Scientist: The target is a DUF4907 domain-containing protein from Bacteroidota: MKQYILVLLLSSFFLTSMSQESEVVEAIEYKMVVKLDIRTETFKADTGWGYNIFLDGQQYIHQDIIPSVPEHYGFKSEEDAAKTAQFVANKIRRNIIPPSVTPQELDSLGVYEMKEK

The starting nanobody, numbered sequentially along its chain, is: QVQLQESGGGLVQPGGSLRLSCAASGSDSSIILAGWYRQPPGKQREWVATITSRGSTYYADSVKGRFAISRDNAKNTVYLQMNDLKPEDTAVYYCNALAPGSSSWGQGTQVTVSS

Folding the sequences together gives this model.
């Protein structure tokens, strides 16, 4: 997670970079809802549940394991996969690009339990 | 993985025009959703325009009526036509695109509007 440290720790000289991404997201979120046909679906994968996301009929995401965490297994339930897919879809609708998720966001959704800080 | 290459930036006088291009390449690089962003000197990166796979376009208030985003699917390329350029449009312009299984930012192209 080197990228988190770089984004979070640099105040005066990297503040512009961190602020830029945050403020761009806030400004876009304030003024725009993109009319985009977003479809999500869940599927049973080998190690748990996963999700697909389609944008205007084209498959954008095929996620068979929980994203952005060190463990390599799927979601424990179809509901957890569906909640996560919808969270990602909502980021895309708000023009948050890329629609990445963090372990903290997954924990907040109740779909991943962070064991240590 | 989609790779993006921006071009078309440069120095132009106020009132002038430039056309930026963002060409996508790589495996599975068909552009689904693309946008232009800019970072003015000493300021934060801000959204400029977005185009969907179906051709719907969206613009920030500051550029509406002067800028036009378009795409050529045969060339897998997105364009930003910038007309009536003002000193406030001076920035590094970045494109971003979502493609099957990936997303990417371009390296940026400098636009400078100055007499």
């Amino acid at each position: 997670m080197k990228q988190y440290i770089l984004v979070l720790l640099l105040s005066s000289f990297f503040l512009t970079s961190m602020s830029q991404e945050s403020e761009v997201v806030e400004a876009i979120e304030y003024k725009m809802v993109v009319k985009l046909d977003i479809r999500t679906e869940t599927f049973k994968a080998d190690t748990g549940w996963g999700y697909n996301i389609f944008l205007d009929g084209q498959q954008y995401i095929h996620q068979d394991i929980i994203p952005s965490v060190p463990e390599h297994y799927g979601f424990k339930s179809e509901e957890d996969a569906a909640k996560t897919a919808q969270f990602v879809a909502n980021k895309i609708r708000r023009n948050i690009i890329p629609p990445s998720v963090t372990p903290q966001e997954l924990d907040s959704l109740g779909v991943y339990e962070m064991k240590e800080k | 993985q989609v790779q993006l290459q921006e071009s078309g930036g440069g120095l132009v006088q106020p009132g002038g025009s430039l056309r930026l291009s963002c060409a996508a390449s790589g495996s599975d690089s068909s552009i689904i959703l693309a946008g232009w962003y800019r970072q003015p000197p000493g300021k934060q990166r801000e959204w400029v325009a977005t185009i969907t796979s179906r051709g719907s376009t969206y613009y920030a208030d500051s550029v509406k009526g002067r800028f036009a985003i378009s795409r050529d699917n045969a060339k897998n390329t997105v364009y930003l036509q910038m007309n009536d350029l003002k000193p406030e449009d001076t920035a590094v312009y970045y494109c971003n695109a979502l493609a099957p299984g990936s997303s990417s930012w371009g390296q940026g192209t400098q636009v400078t509007v100055s007499s």

Where do they meet?

Colleague: All structures and outcomes here are computed predictions, with nothing measured experimentally. The nanobody covers target strand residues L55, Q58 and Y60, and loop residues including M32, V34, L36 and I97. CDR1 supplies hydrophobic contacts, CDR2 mixes these with hydrogen bonds and salt bridges, and G101 in CDR3 pairs its backbone with that of target Y60.

Scientist: In the model, does I32H tighten or loosen the complex?

Colleague: It loosens it sharply. I32 in CDR1 rests against target L55, Q58 and Y60, while histidine leaves no reliable pose. A polar ring probably suits this largely hydrophobic patch poorly.

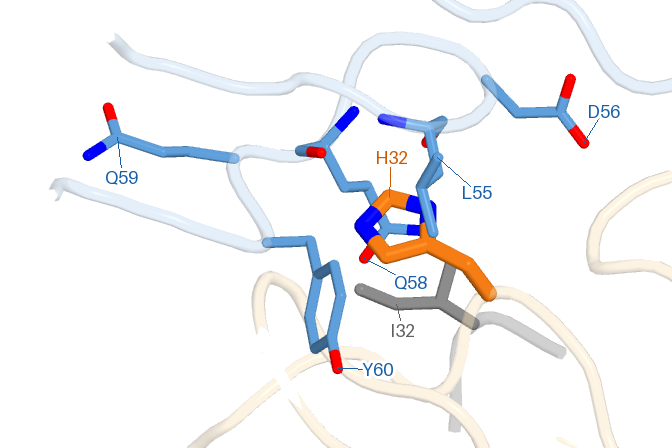
I32H overlaid on the earlier pose near target L55, Q58 and Y60, with the old side chain gray, the new orange and target residues blue. Throughout, dashed lines are the polar contacts of just the one model drawn; some don't hold up in repeat predictions, and the text doesn't count them.

Scientist: Does I32L/L33I favour or disfavour binding?

Colleague: It favours predicted binding and becomes the running best. L32 keeps the same three partners, while I33 retains target I97 but lets go of L36. In CDR3, L98 gains target P98 and P99. Both changes preserve hydrophobicity, so the benefit may come from shape.

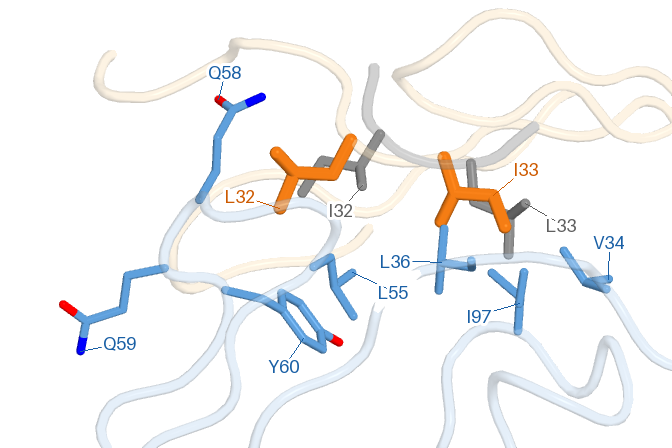
I32L/L33I beside target L36, L55, Y60 and I97.

Scientist: Which way does binding move with the reversal L32I?

Colleague: Predicted binding stays about level, so L32 remains. Either isomer meets target L55, Q58 and Y60, and an extra salt bridge from binder R54 to target D37 brings no evident benefit. This suggests L33I supplied most of the previous gain.

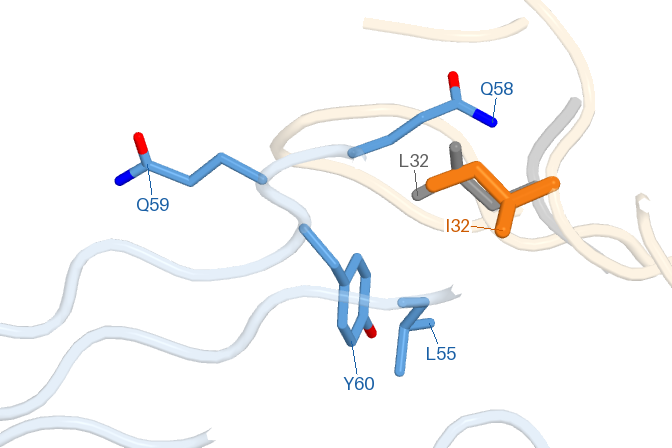
L32I beside target L55, Q58 and Y60.

Scientist: Rate S103N: helps, hurts or neutral?

Colleague: It hurts the prediction badly. S103 in CDR3 only grazes target P98, yet with asparagine the model cannot place the binder confidently. So light a contact doesn't explain the loss.

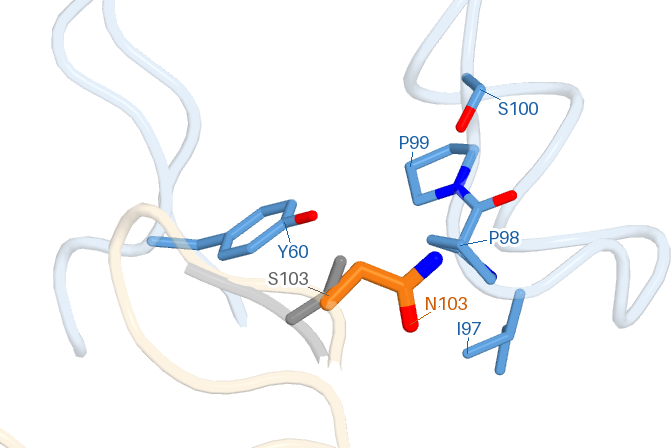
S103N overlaid on the earlier pose near target I97, P98 and P99.

Scientist: Does A99V do anything to binding?

Colleague: Not really, as modelled, and A99 stays. Both side chains at this CDR3 position merely brush target Y60, so the added methyl groups apparently find little to bury against.

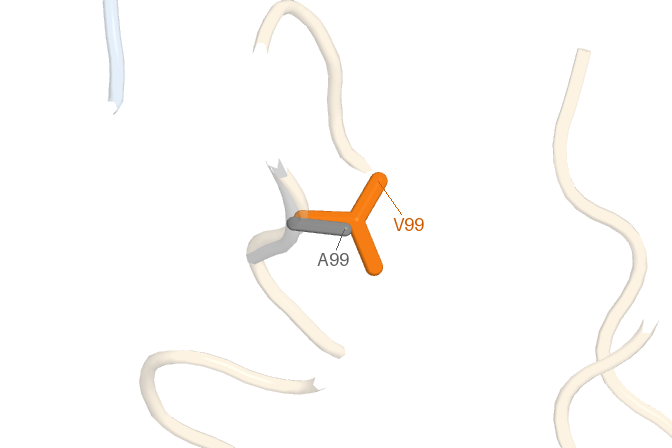
A99V, with no target residue close enough to be drawn.

Scientist: What's the verdict on L32I/T52N?

Colleague: Unfavourable, with much weaker predicted binding. No convincing pose remains. Since L32I alone is neutral, suspicion falls on T52N in CDR2. Threonine lies against target L36, a hydrophobic neighbour that may suit an amide less well.

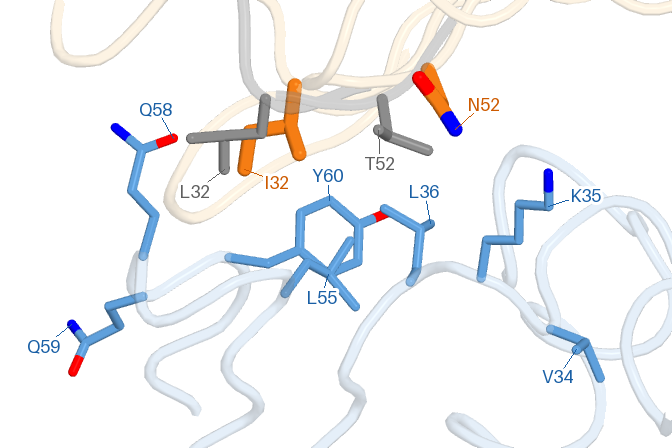
L32I/T52N near target V34, L36, L55 and Y60.

Scientist: Does Y58F make the complex tighter or looser?

Colleague: Far looser in the model. Y58 in CDR2 lies against target M32 and V34 and hydrogen-bonds to the backbone of K35. Phenylalanine keeps the ring but yields no dependable pose, suggesting that the hydroxyl helps anchor the binder.

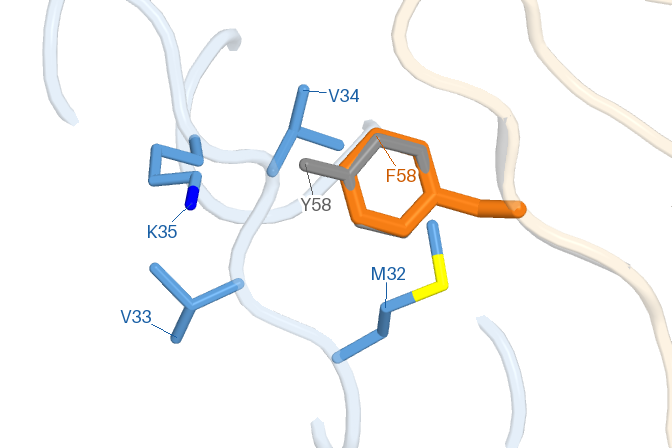
Y58F overlaid on the earlier pose near target M32, V34 and K35.

Scientist: Comment on whether S102R favours binding.

Colleague: It strongly disfavours predicted binding. S102 in CDR3 skims target Y60, and arginine finds no lasting partner. The contacts leave this unexplained, though a large residue might disturb the backbone pairing of neighbouring G101.

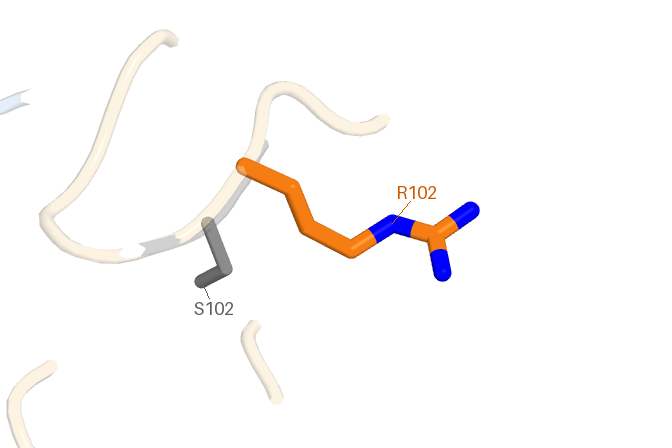
S102R, with no target residue close enough to be drawn.

Scientist: In which direction does P100Y take binding?

Colleague: Steeply downward in the prediction. P100 in CDR3 has only glancing contact with target Q59 and Y60, but tyrosine leaves the placement uncertain. Proline restricts the backbone, so it may hold the loop in shape for pairing.

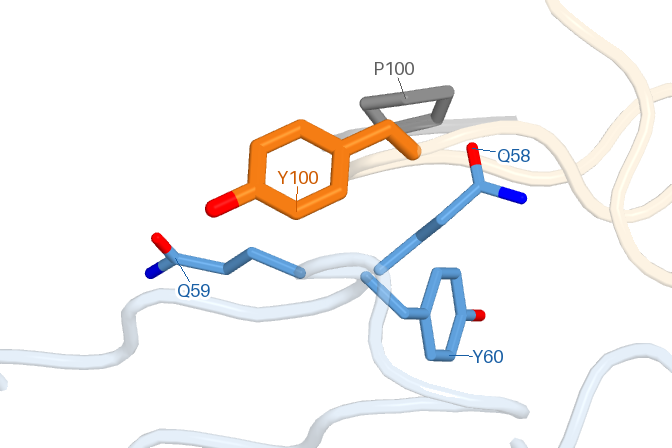
P100Y overlaid on the earlier pose near target Q58, Q59 and Y60.

Scientist: Does T50H/S102L help, hurt or do neither?

Colleague: It hurts predicted binding heavily. T50 in CDR2 hydrogen-bonds to target N95, and S102 sits lightly by target Y60. With both enlarged, no credible pose emerges. Either change, or both, could be responsible.

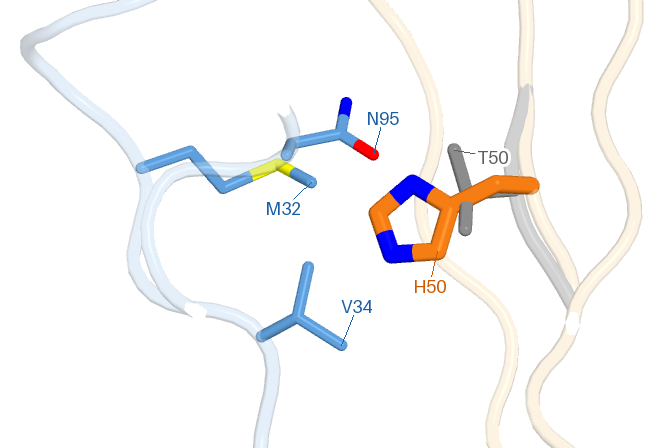
T50H from this pair, overlaid on the earlier pose near target M32, V34 and N95.

Scientist: Does R54K affect binding at all?

Colleague: Yes, it strengthens predicted binding and is carried into the running best. R54 in CDR2 lies against target D56 and forms a salt bridge with it. Lysine keeps the contact and the positive charge but loses the bridge, so the contacts don't account for the improvement.

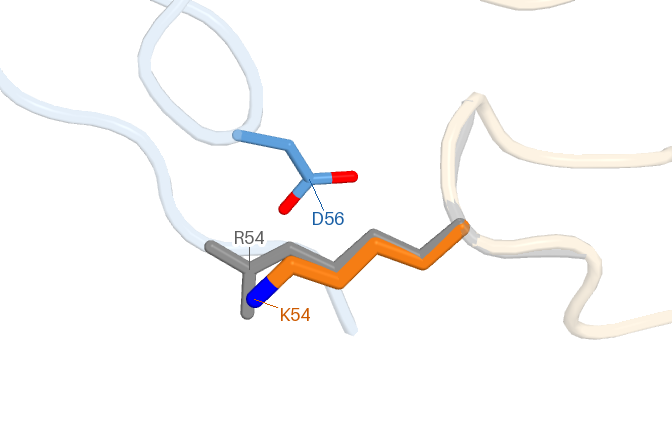
R54K beside target D56, with the old binder overlaid on the new pose.

Scientist: And the verdict on S53Y?

Colleague: Strongly unfavourable in the model. S53 in CDR2 hydrogen-bonds to target D56, whereas tyrosine gives no trustworthy pose. There may be too little room for a ring.

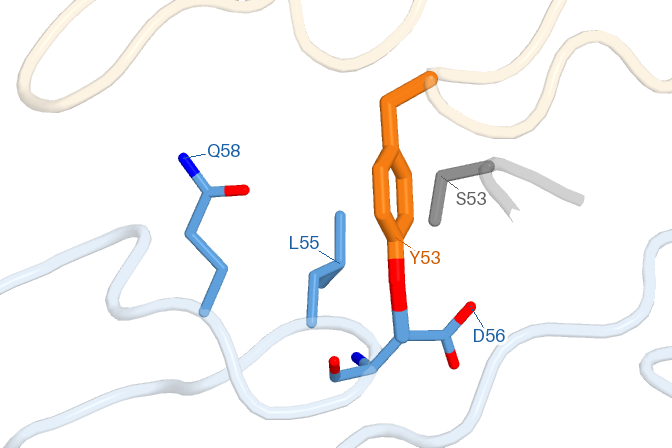
S53Y near target L55, D56 and Q58.

Scientist: Does N96H tighten or loosen things?

Colleague: It tightens the modelled complex, making a new running best. N96 in CDR3 hydrogen-bonds to the backbone of target I97, while histidine rests against that residue instead, and the pose shifts. Framework Y37 gains contact with target Y30 and a hydrogen bond to N95, and binder I33 moves from target I97 to L36. The hydrogen bonds from binder T50 and S53 disappear. The gain may therefore reflect the whole rearrangement.

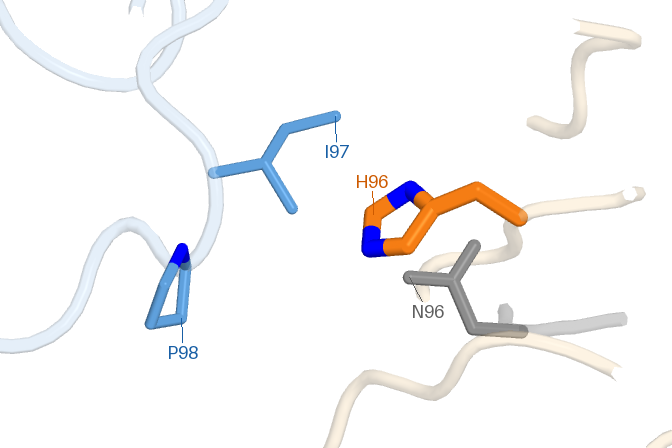
N96H beside target I97 and P98.

Scientist: Is S53Q favourable for binding?

Colleague: It greatly disfavours predicted binding. S53 now only skirts target L55, D56 and Q58, yet glutamine leaves no settled pose. Both larger replacements fare badly, so small size probably matters more than the earlier hydrogen bond.

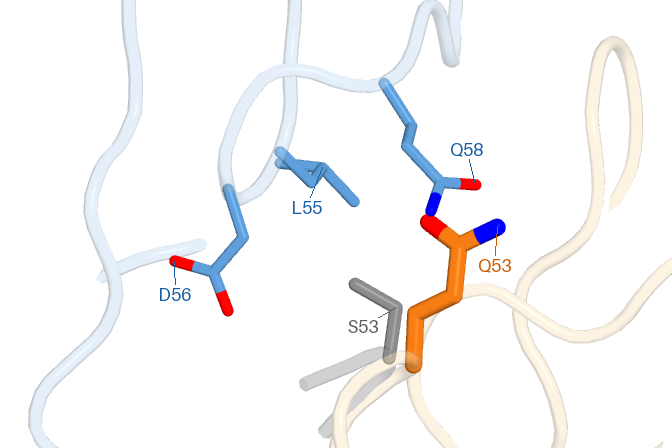
S53Q overlaid on the earlier pose near target L55, D56 and Q58.

Scientist: Where does binding go with K54Y?

Colleague: Far downward, by prediction. K54 lies along target D56, and with tyrosine the model loses confidence in the pose. Lysine and arginine both work here, which suggests a flexible, positive side chain suits this acidic neighbour.

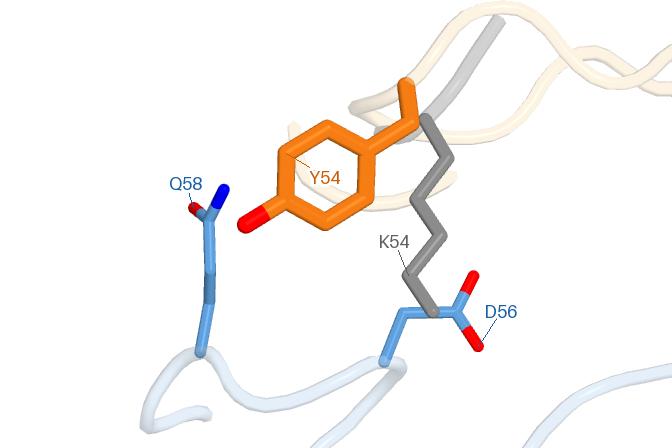
K54Y overlaid on the earlier pose near target D56 and Q58.

Scientist: How would you rate Y58L?

Colleague: It hurts modelled binding severely. Tyrosine contacts target V34 and K35 and bonds to the latter's backbone, while leucine meets M32 and V33 in a shifted pose. Binder S53 regains its bond to target D56 and L98 gains target I97, but framework Y37 loses target Y30, N95 and I97. Like phenylalanine, leucine lacks the hydroxyl that seems to fix this edge in place.

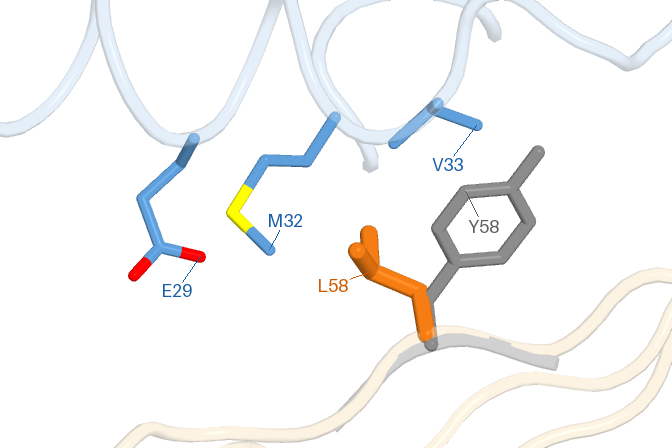
Y58L near target E29, M32 and V33, with the old binder overlaid on the new pose.

Scientist: Does T52N/S104N do anything to binding?

Colleague: Yes, it weakens predicted binding greatly. T52 now lightly borders target V34, K35, L36 and D56, and S104 in CDR3 has no consistent partner. The variant has no reliable pose. T52N also appears in an earlier large loss, making it the likelier cause, though neither change is tested alone.

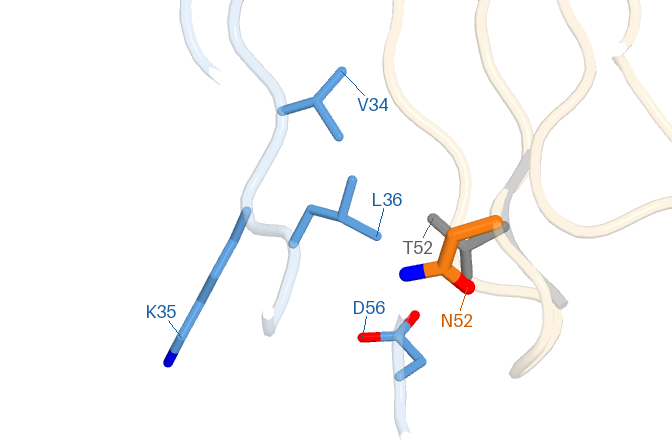
T52N from this pair, overlaid on the earlier pose near target V34, K35, L36 and D56.

Scientist: Which design is best overall?

Colleague: The one carrying I32L/L33I/R54K/N96H, with a confident interface and far better predicted binding than the start: QVQLQESGGGLVQPGGSLRLSCAASGSDSSILIAGWYRQPPGKQREWVATITSKGSTYYADSVKGRFAISRDNAKNTVYLQMNDLKPEDTAVYYCHALAPGSSSWGQGTQVTVSS

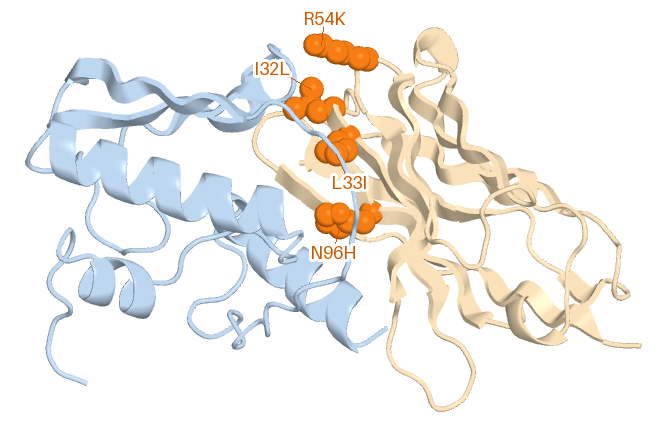
The final complex, with the target pale blue, the binder pale orange and side chains that differ from the start as orange spheres.

Scientist: What does this target want from a binder?

Colleague: The predictions favour hydrophobic coverage held in place by a few hydrogen bonds. Binder position 32 suits leucine or isoleucine against target L55, Q58 and Y60, with L98 covering the same patch and I33 meeting target L36. Position 58 wants tyrosine, whose hydroxyl reaches the target K35 backbone. Position 54 prefers lysine beside target D56, and 96 prefers histidine against target I97.

The framework also contributes, although its roles are untested by changes. Y37, R45 and W105 gather around target Y30, Y37 bonds to target N95, and W47 covers target K31 to V33.

The predictions also favour keeping P100 and the small serines at 53, 102 and 103, and leaving the G101 backbone pairing with target Y60 undisturbed. They argue against histidine at 32, tyrosine at 54, losing the hydroxyl at 58 and, probably, asparagine at 52. A residue that makes little contact is not necessarily free to grow.